A lysine stood out on the helical face of the target, the bacterial addiction module toxin RelE: in the starting model, it both packed against the binder and formed a salt bridge with it. More lysines lay alongside it, bordering a patch of leucine, threonine and valine.

Target sequence: MKYEIITTNAFKKGLKTAKKRGKDLQKLTGIVETLAQDKQLSAKHKDHALTGNYANTRECHIEPDWLLIYERIEDQLVLILLNTGSHSDLF

Starting minibinder, 76 residues: DMTEEEFRRDFEAFRGVFLIIHPSEEARRFMDRFAREFMREPRGARDLLREFVRDDDEFRLFANMLERLIAYLLSR

Predicted structure:
Amino acid sequence: MKYEIITTNAFKKGLKTAKKRGKDLQKLTGIVETLAQDKQLSAKHKDHALTGNYANTRECHIEPDWLLIYERIEDQLVLILLNTGSHSDLF
Amino acid sequence: DMTEEEFRRDFEAFRGVFLIIHPSEEARRFMDRFAREFMREPRGARDLLREFVRDDDEFRLFANMLERLIAYLLSR
Repeated sequence: MKYEIITTNAFKKGLKTAKKRGKDLQKLTGIVETLAQDKQLSAKHKDHALTGNYANTRECHIEPDWLLIYERIEDQLVLILLNTGSHSDLF
Repeated sequence: DMTEEEFRRDFEAFRGVFLIIHPSEEARRFMDRFAREFMREPRGARDLLREFVRDDDEFRLFANMLERLIAYLLSR
């Protein structure tokens, strides 16, 4: 992997919620692996930078209403998994 | 009913999530040992997991992911 992965407590809680909802966690692990290898996500995942107070933060869609919020720190080769959940959970 | 293919997929998902949360070489060695012992004695899986995972919220996440896998191994 090109990037070292770091998780937060919010991300771990979001994973627990996603599992309780019956989400396919392989979809999440596949996306994280793609990001950690510095590979481009396919267009369906709508990967994009967040604006405003989240200038270094990105969002992508695991499913239409299942989001991954992450940050890549290029000069340290770190991928921070900040949060995951539905739009309602996160916003 | 879970198939062998589904079991393998779901175990790889469990391993993937585990190593995302714990990306260390120590965690990889533990997971290699866990995989062997889990296949041999699935009834001991939760106790074995607890040897590495001390955080209660993490433990509940992983134990939940193992439920169907344990049931599969015990049913065959």

That lysine was target K12, and the binder met its face of the target with helices 1 and 4. Every structure and binding outcome described here was computed, and none was measured. All mutations were in the binder.

## Variant 1: L61M

Binder L61, on helix 4, rested against target L15 and K16. When L61M was introduced, what we saw was looser predicted binding than for the starting design, the current lead at this stage. The variant could not be placed on the target with confidence. Flexible methionine may have filled this spot less snugly than leucine.

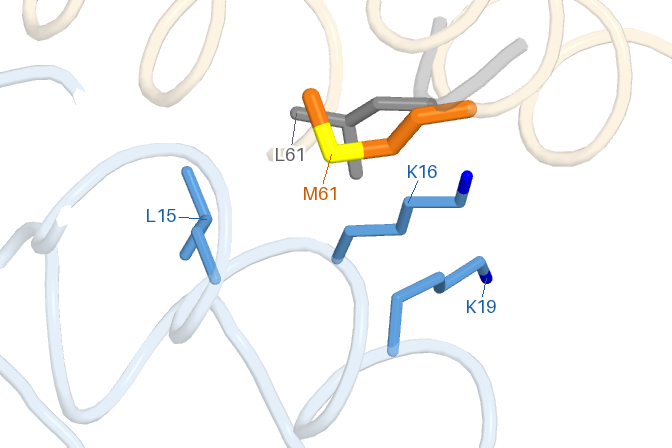
L61M near target L15, K16 and K19, with the old side chain gray, the new one orange and target residues blue. Dashes in these pictures mark polar contacts in a single prediction; the text goes by what most predictions agree on, which may be fewer bonds.

## Variant 2: A13R

A13R replaced a helix 1 alanine that lay against target Q26. In the predictions, it fell far short of the current lead. No reliable pose emerged, possibly because a long, positive arginine was hard to accommodate so close to a lysine-rich surface.

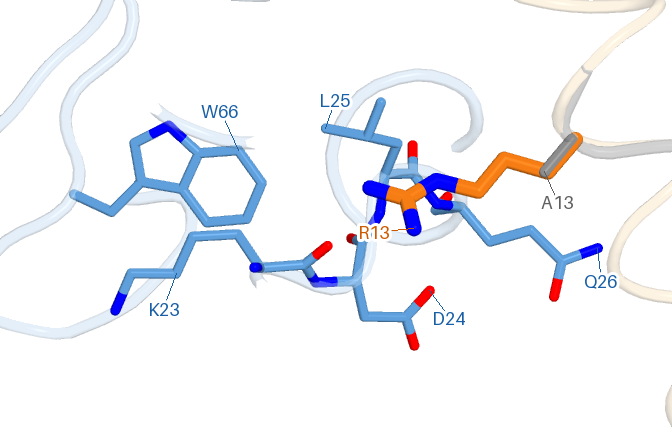
A13R laid onto the earlier design's pose, with target K23, D24, L25, Q26 and W66.

## Variant 3: E12D

Binder E12, on helix 1, only grazed target Q26. As a result of E12D, predicted affinity held, and the current lead stayed. Aspartate kept both the charge and the glancing contact, so the lost length apparently mattered little.

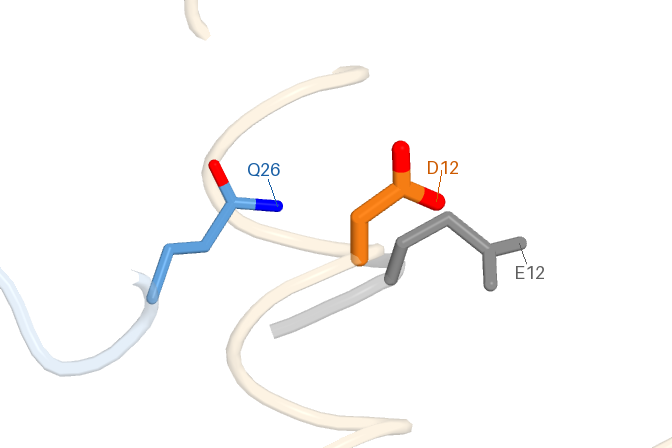
E12D beside target Q26.

## Variant 4: V17L/E58D

Binder V17, on helix 1, touched target L25, while E58, on helix 4, lay along target K12 and formed a salt bridge with it. V17L/E58D was flagged as probably looser than the current lead in the modelling. Its placement was uncertain. A bulkier leucine or a shorter acid could each have disturbed the fit, and the pair did not separate them.

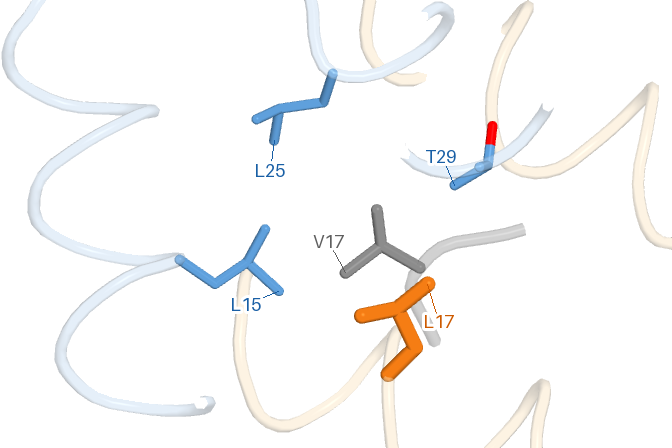
V17L with target L15, L25 and T29.

## Variant 5: D57Y

Binder D57, on helix 4, formed a salt bridge with target K16. With D57Y introduced, predicted binding was steady, and the mutation was not kept. Tyrosine lay against target K12, K13 and K16, so packing along the lysines' hydrocarbon stems may have offset the lost charge pair.

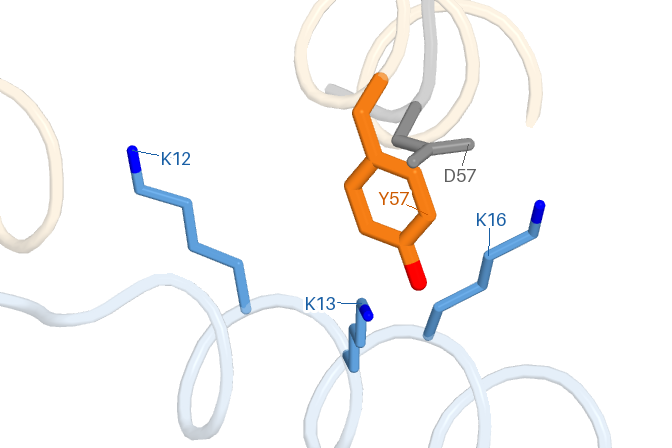
D57Y with target K12, K13 and K16.

## Variant 6: D10E

D10E lengthened a helix 1 acid that had no consistent contact with the target. It outperformed the current lead in the predictions and took its place. Binder E10 found no stable partner either, so the contacts did not explain the gain.

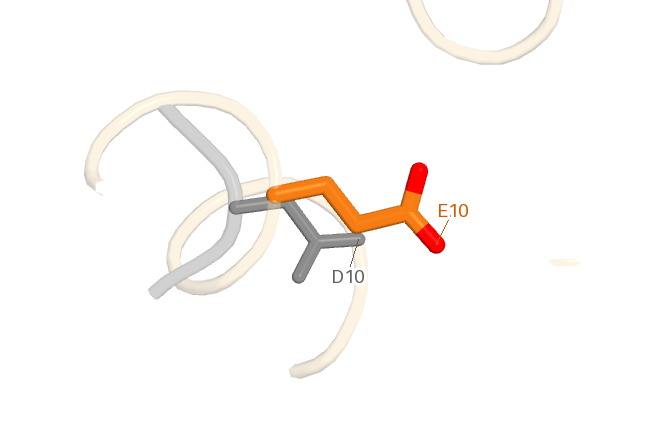
D10E, with no target residue near enough to be drawn.

## Variant 7: L61I

Binder L61 still sat against target L15 and K16. As a result of L61I, predicted affinity dropped sharply, and no dependable pose remained. Isoleucine has leucine's size but branches nearer the backbone. Taken with the methionine result, this suggested that the position needed leucine's shape as well as its hydrophobicity.

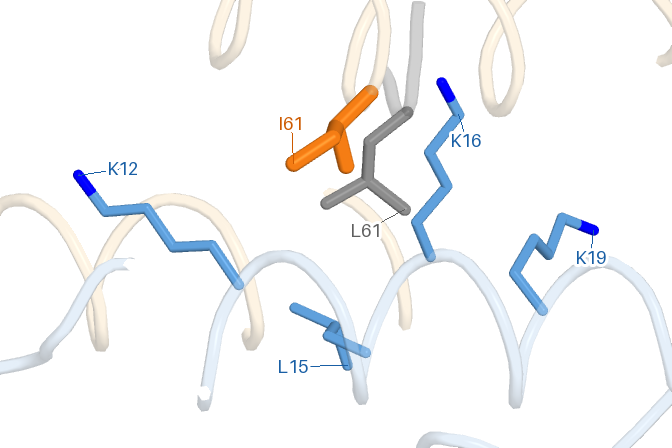
L61I with target K12, L15, K16 and K19.

## Variant 8: N64L

In the current lead, N64 on helix 4 only brushed target K19. The modelling flagged N64L as probably much tighter, and it was carried forward. Leucine packed against target K19 and K20, plausibly covering their nonpolar stems better than a polar amide could. Elsewhere, binder E10 gained a salt bridge with target K19, while binder R9 lost a hydrogen bond to target Q26.

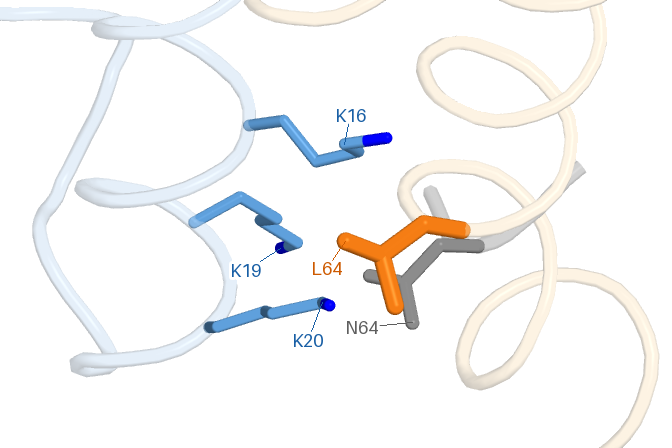
N64L with target K16, K19 and K20.

## Variant 9: E58S

Binder E58 held target K12 through both packing and charge. When E58S was introduced, we saw far looser predicted binding. The model gave no trustworthy placement. Short, neutral serine presumably could replace neither interaction.

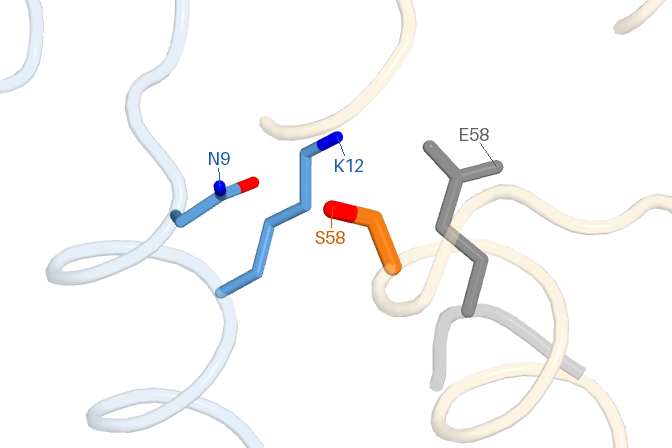
E58S laid onto the earlier design's pose, with target N9 and K12.

## Variant 10: V17L

V17L, this time alone, enlarged the valine that touched target L25. Its computed standing was far below the current lead. Leucine met target L15 and T29 instead. Binder I20 gained packing with target I5, and binder D57 a salt bridge with target K16, but binder E10 lost its bridge to target K19 and binder A13 its contact with target L25. The extra bulk seemed to have shifted how helix 1 sat.

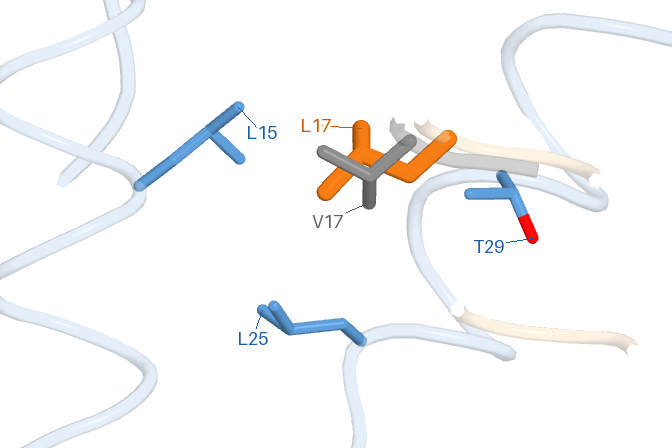
V17L with target L15, L25 and T29.

## Variant 11: E10M/I20V

On helix 1, binder E10 paired with target K19, and I20 covered target T29 and V32. As a result of E10M/I20V, predicted affinity decreased greatly, with no convincing pose. One mutation removed a charge and the other trimmed a hydrophobic side chain, so either or both could have been responsible.

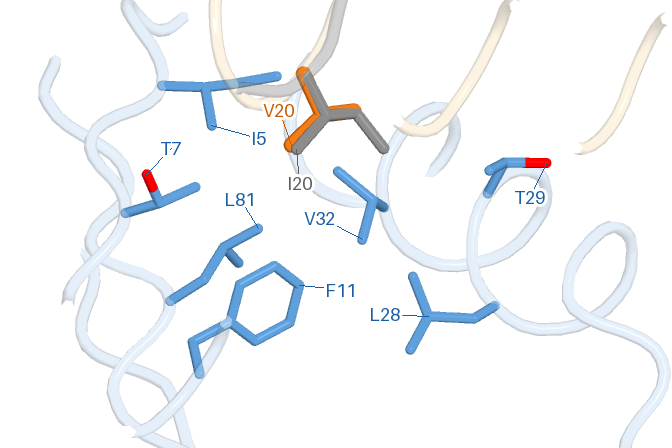
I20V laid onto the earlier design's pose, with target residues including I5, T29 and V32.

## Variant 12: A13G/E58Q

Binder A13 nestled against target L25 and Q26, and binder E58 bridged to target K12. A13G/E58Q was flagged in the predictions as probably much looser than the current lead. Its position on the target was unresolved. Glycine removes a methyl group and tends to destabilize helices, while glutamine keeps glutamate's length without its charge; either might have contributed.

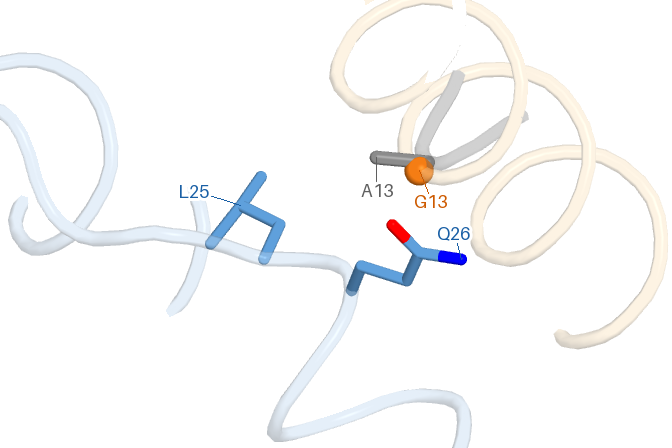
A13G with target L25 and Q26.

## Variant 13: R60D/M65L

On helix 4, binder R60 had no lasting target contact in the current lead, while M65 lay against target K19 and L25. With R60D/M65L introduced, we saw tighter predicted binding, and both mutations were carried forward. Binder L65 kept the same partners, and D60 just reached target K16. An acid may have suited the nearby lysines better, or leucine may have packed more neatly, but neither mutation was tested alone.

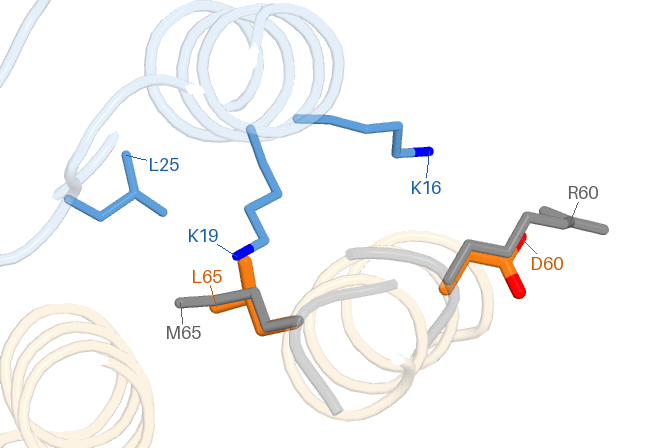
R60D/M65L with target K16, K19 and L25.

## Variant 14: E58Y

E58Y put an aromatic ring in place of the acid paired with target K12. It underperformed the current lead by a wide computed margin. Tyrosine still packed against target K12 and hydrogen-bonded to target T7. Binder D55 and D57 also engaged that lysine, by a salt bridge and packing respectively, and binder I20 reached target I5. However, binder R9 and A13 lost contacts around target L25 and Q26. The new interactions apparently could not repay these losses and that of the original bridge.

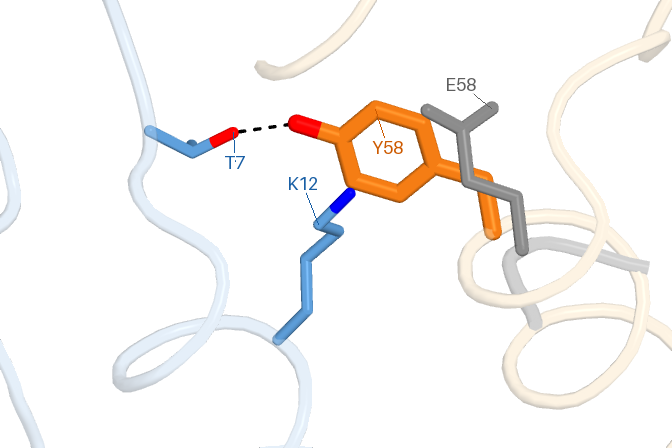
E58Y with target T7 and K12.

## Variant 15: D60E

Binder D60 made only marginal contact with target K16. As a result of D60E, predicted affinity held, leaving the current lead in place. The longer glutamate packed against that lysine and formed a salt bridge with it. Such surface pairs may yield little, because water competes for both charges.

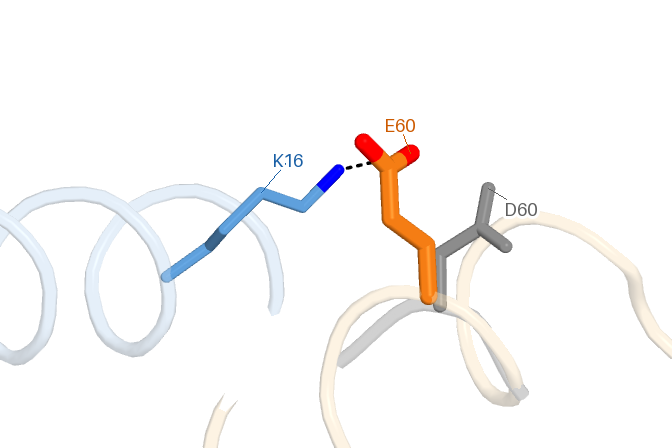
D60E beside target K16.

## Variant 16: I20F/L61E

Binder I20 contacted target T29 and V32, and binder L61 contacted target L15 and K16. The modelling flagged I20F/L61E as probably far looser than the current lead. It could not be docked reliably. Phenylalanine may have been too bulky, or glutamate too polar beside target L15; their effects could not be told apart.

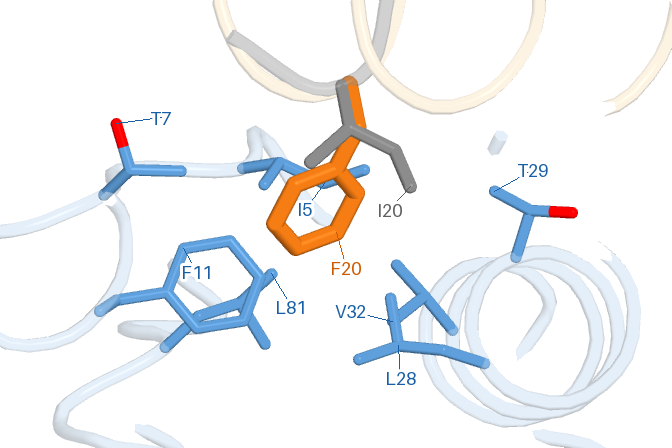
I20F laid onto the earlier design's pose, with target residues including I5, T29 and V32.

## Variant 17: R68E

Binder R68, on helix 4, had no regular partner on the target. When R68E was introduced, predicted binding stayed level, and the mutation was not adopted. Glutamate formed a salt bridge with target K19, but binder E10 now sat near the like charge of target D24, and binder A13 lost its backbone hydrogen bond to target Q26. These changes may have cancelled out.

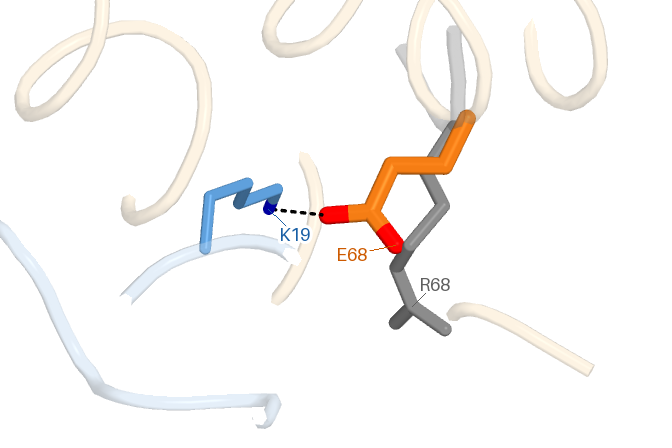
R68E beside target K19.

## Variant 18: A13T

A13T altered the alanine that touched target L25 and Q26 and made a backbone hydrogen bond to the latter. It roughly matched the current lead in the predictions and was not kept. Threonine retained the packing without that bond. Binder R9 gained a hydrogen bond to target Q26, while binder E10 lost its bridge to target K19. There appeared to be room for a modestly larger side chain.

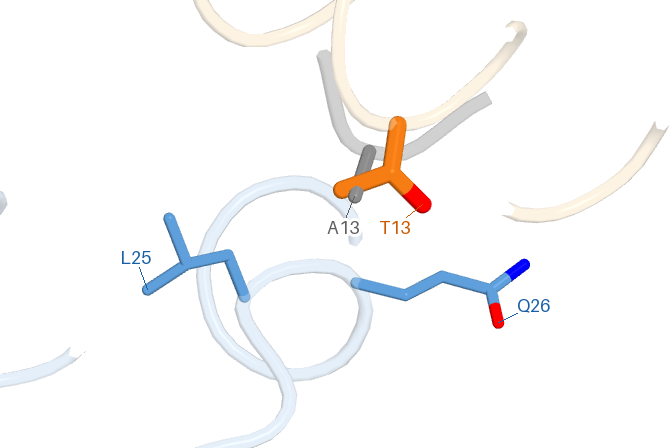
A13T with target L25 and Q26.

## The final design

The best design was variant 13, carrying D10E/R60D/N64L/M65L. It was predicted to bind far better than the start, with a confidently modelled interface.

Final sequence: DMTEEEFRREFEAFRGVFLIIHPSEEARRFMDRFAREFMREPRGARDLLREFVRDDDEFDLFALLLERLIAYLLSR

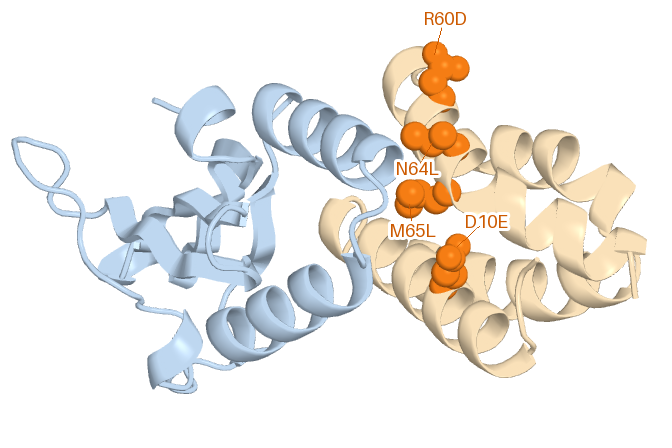
The final complex, with the target pale blue, the binder pale orange and side chains that differ from the start as orange spheres.

## What this target wants

On binder helix 4, the predictions favored leucines against the target's lysine stems and neighboring leucines: L61 on target L15 and K16, L64 on target K16, K19 and K20, and L65 on target K19 and L25. They also favored glutamate at 58, facing target K12. Either acid served at 60, although aspartate there and leucine at 65 were only shown to help together.

On binder helix 1, they favored a close fit: alanine or threonine at 13 against target L25 and Q26, and valine at 17 against target L25. Binder I20 covered target T29 and V32 but was never changed alone. Glutamate was preferred to aspartate at 10 and ultimately paired with target K19. Binder R9, bridging to target D24, and binder I21, touching target K12, went untested.

The predictions argued against arginine at 13, leucine at 17, serine or tyrosine at 58, and methionine or isoleucine at 61. Extra salt bridges from positions 60 and 68 brought no clear computed gain, suggesting that on this lysine-rich face, well-fitted packing deserved attention before further charge pairs.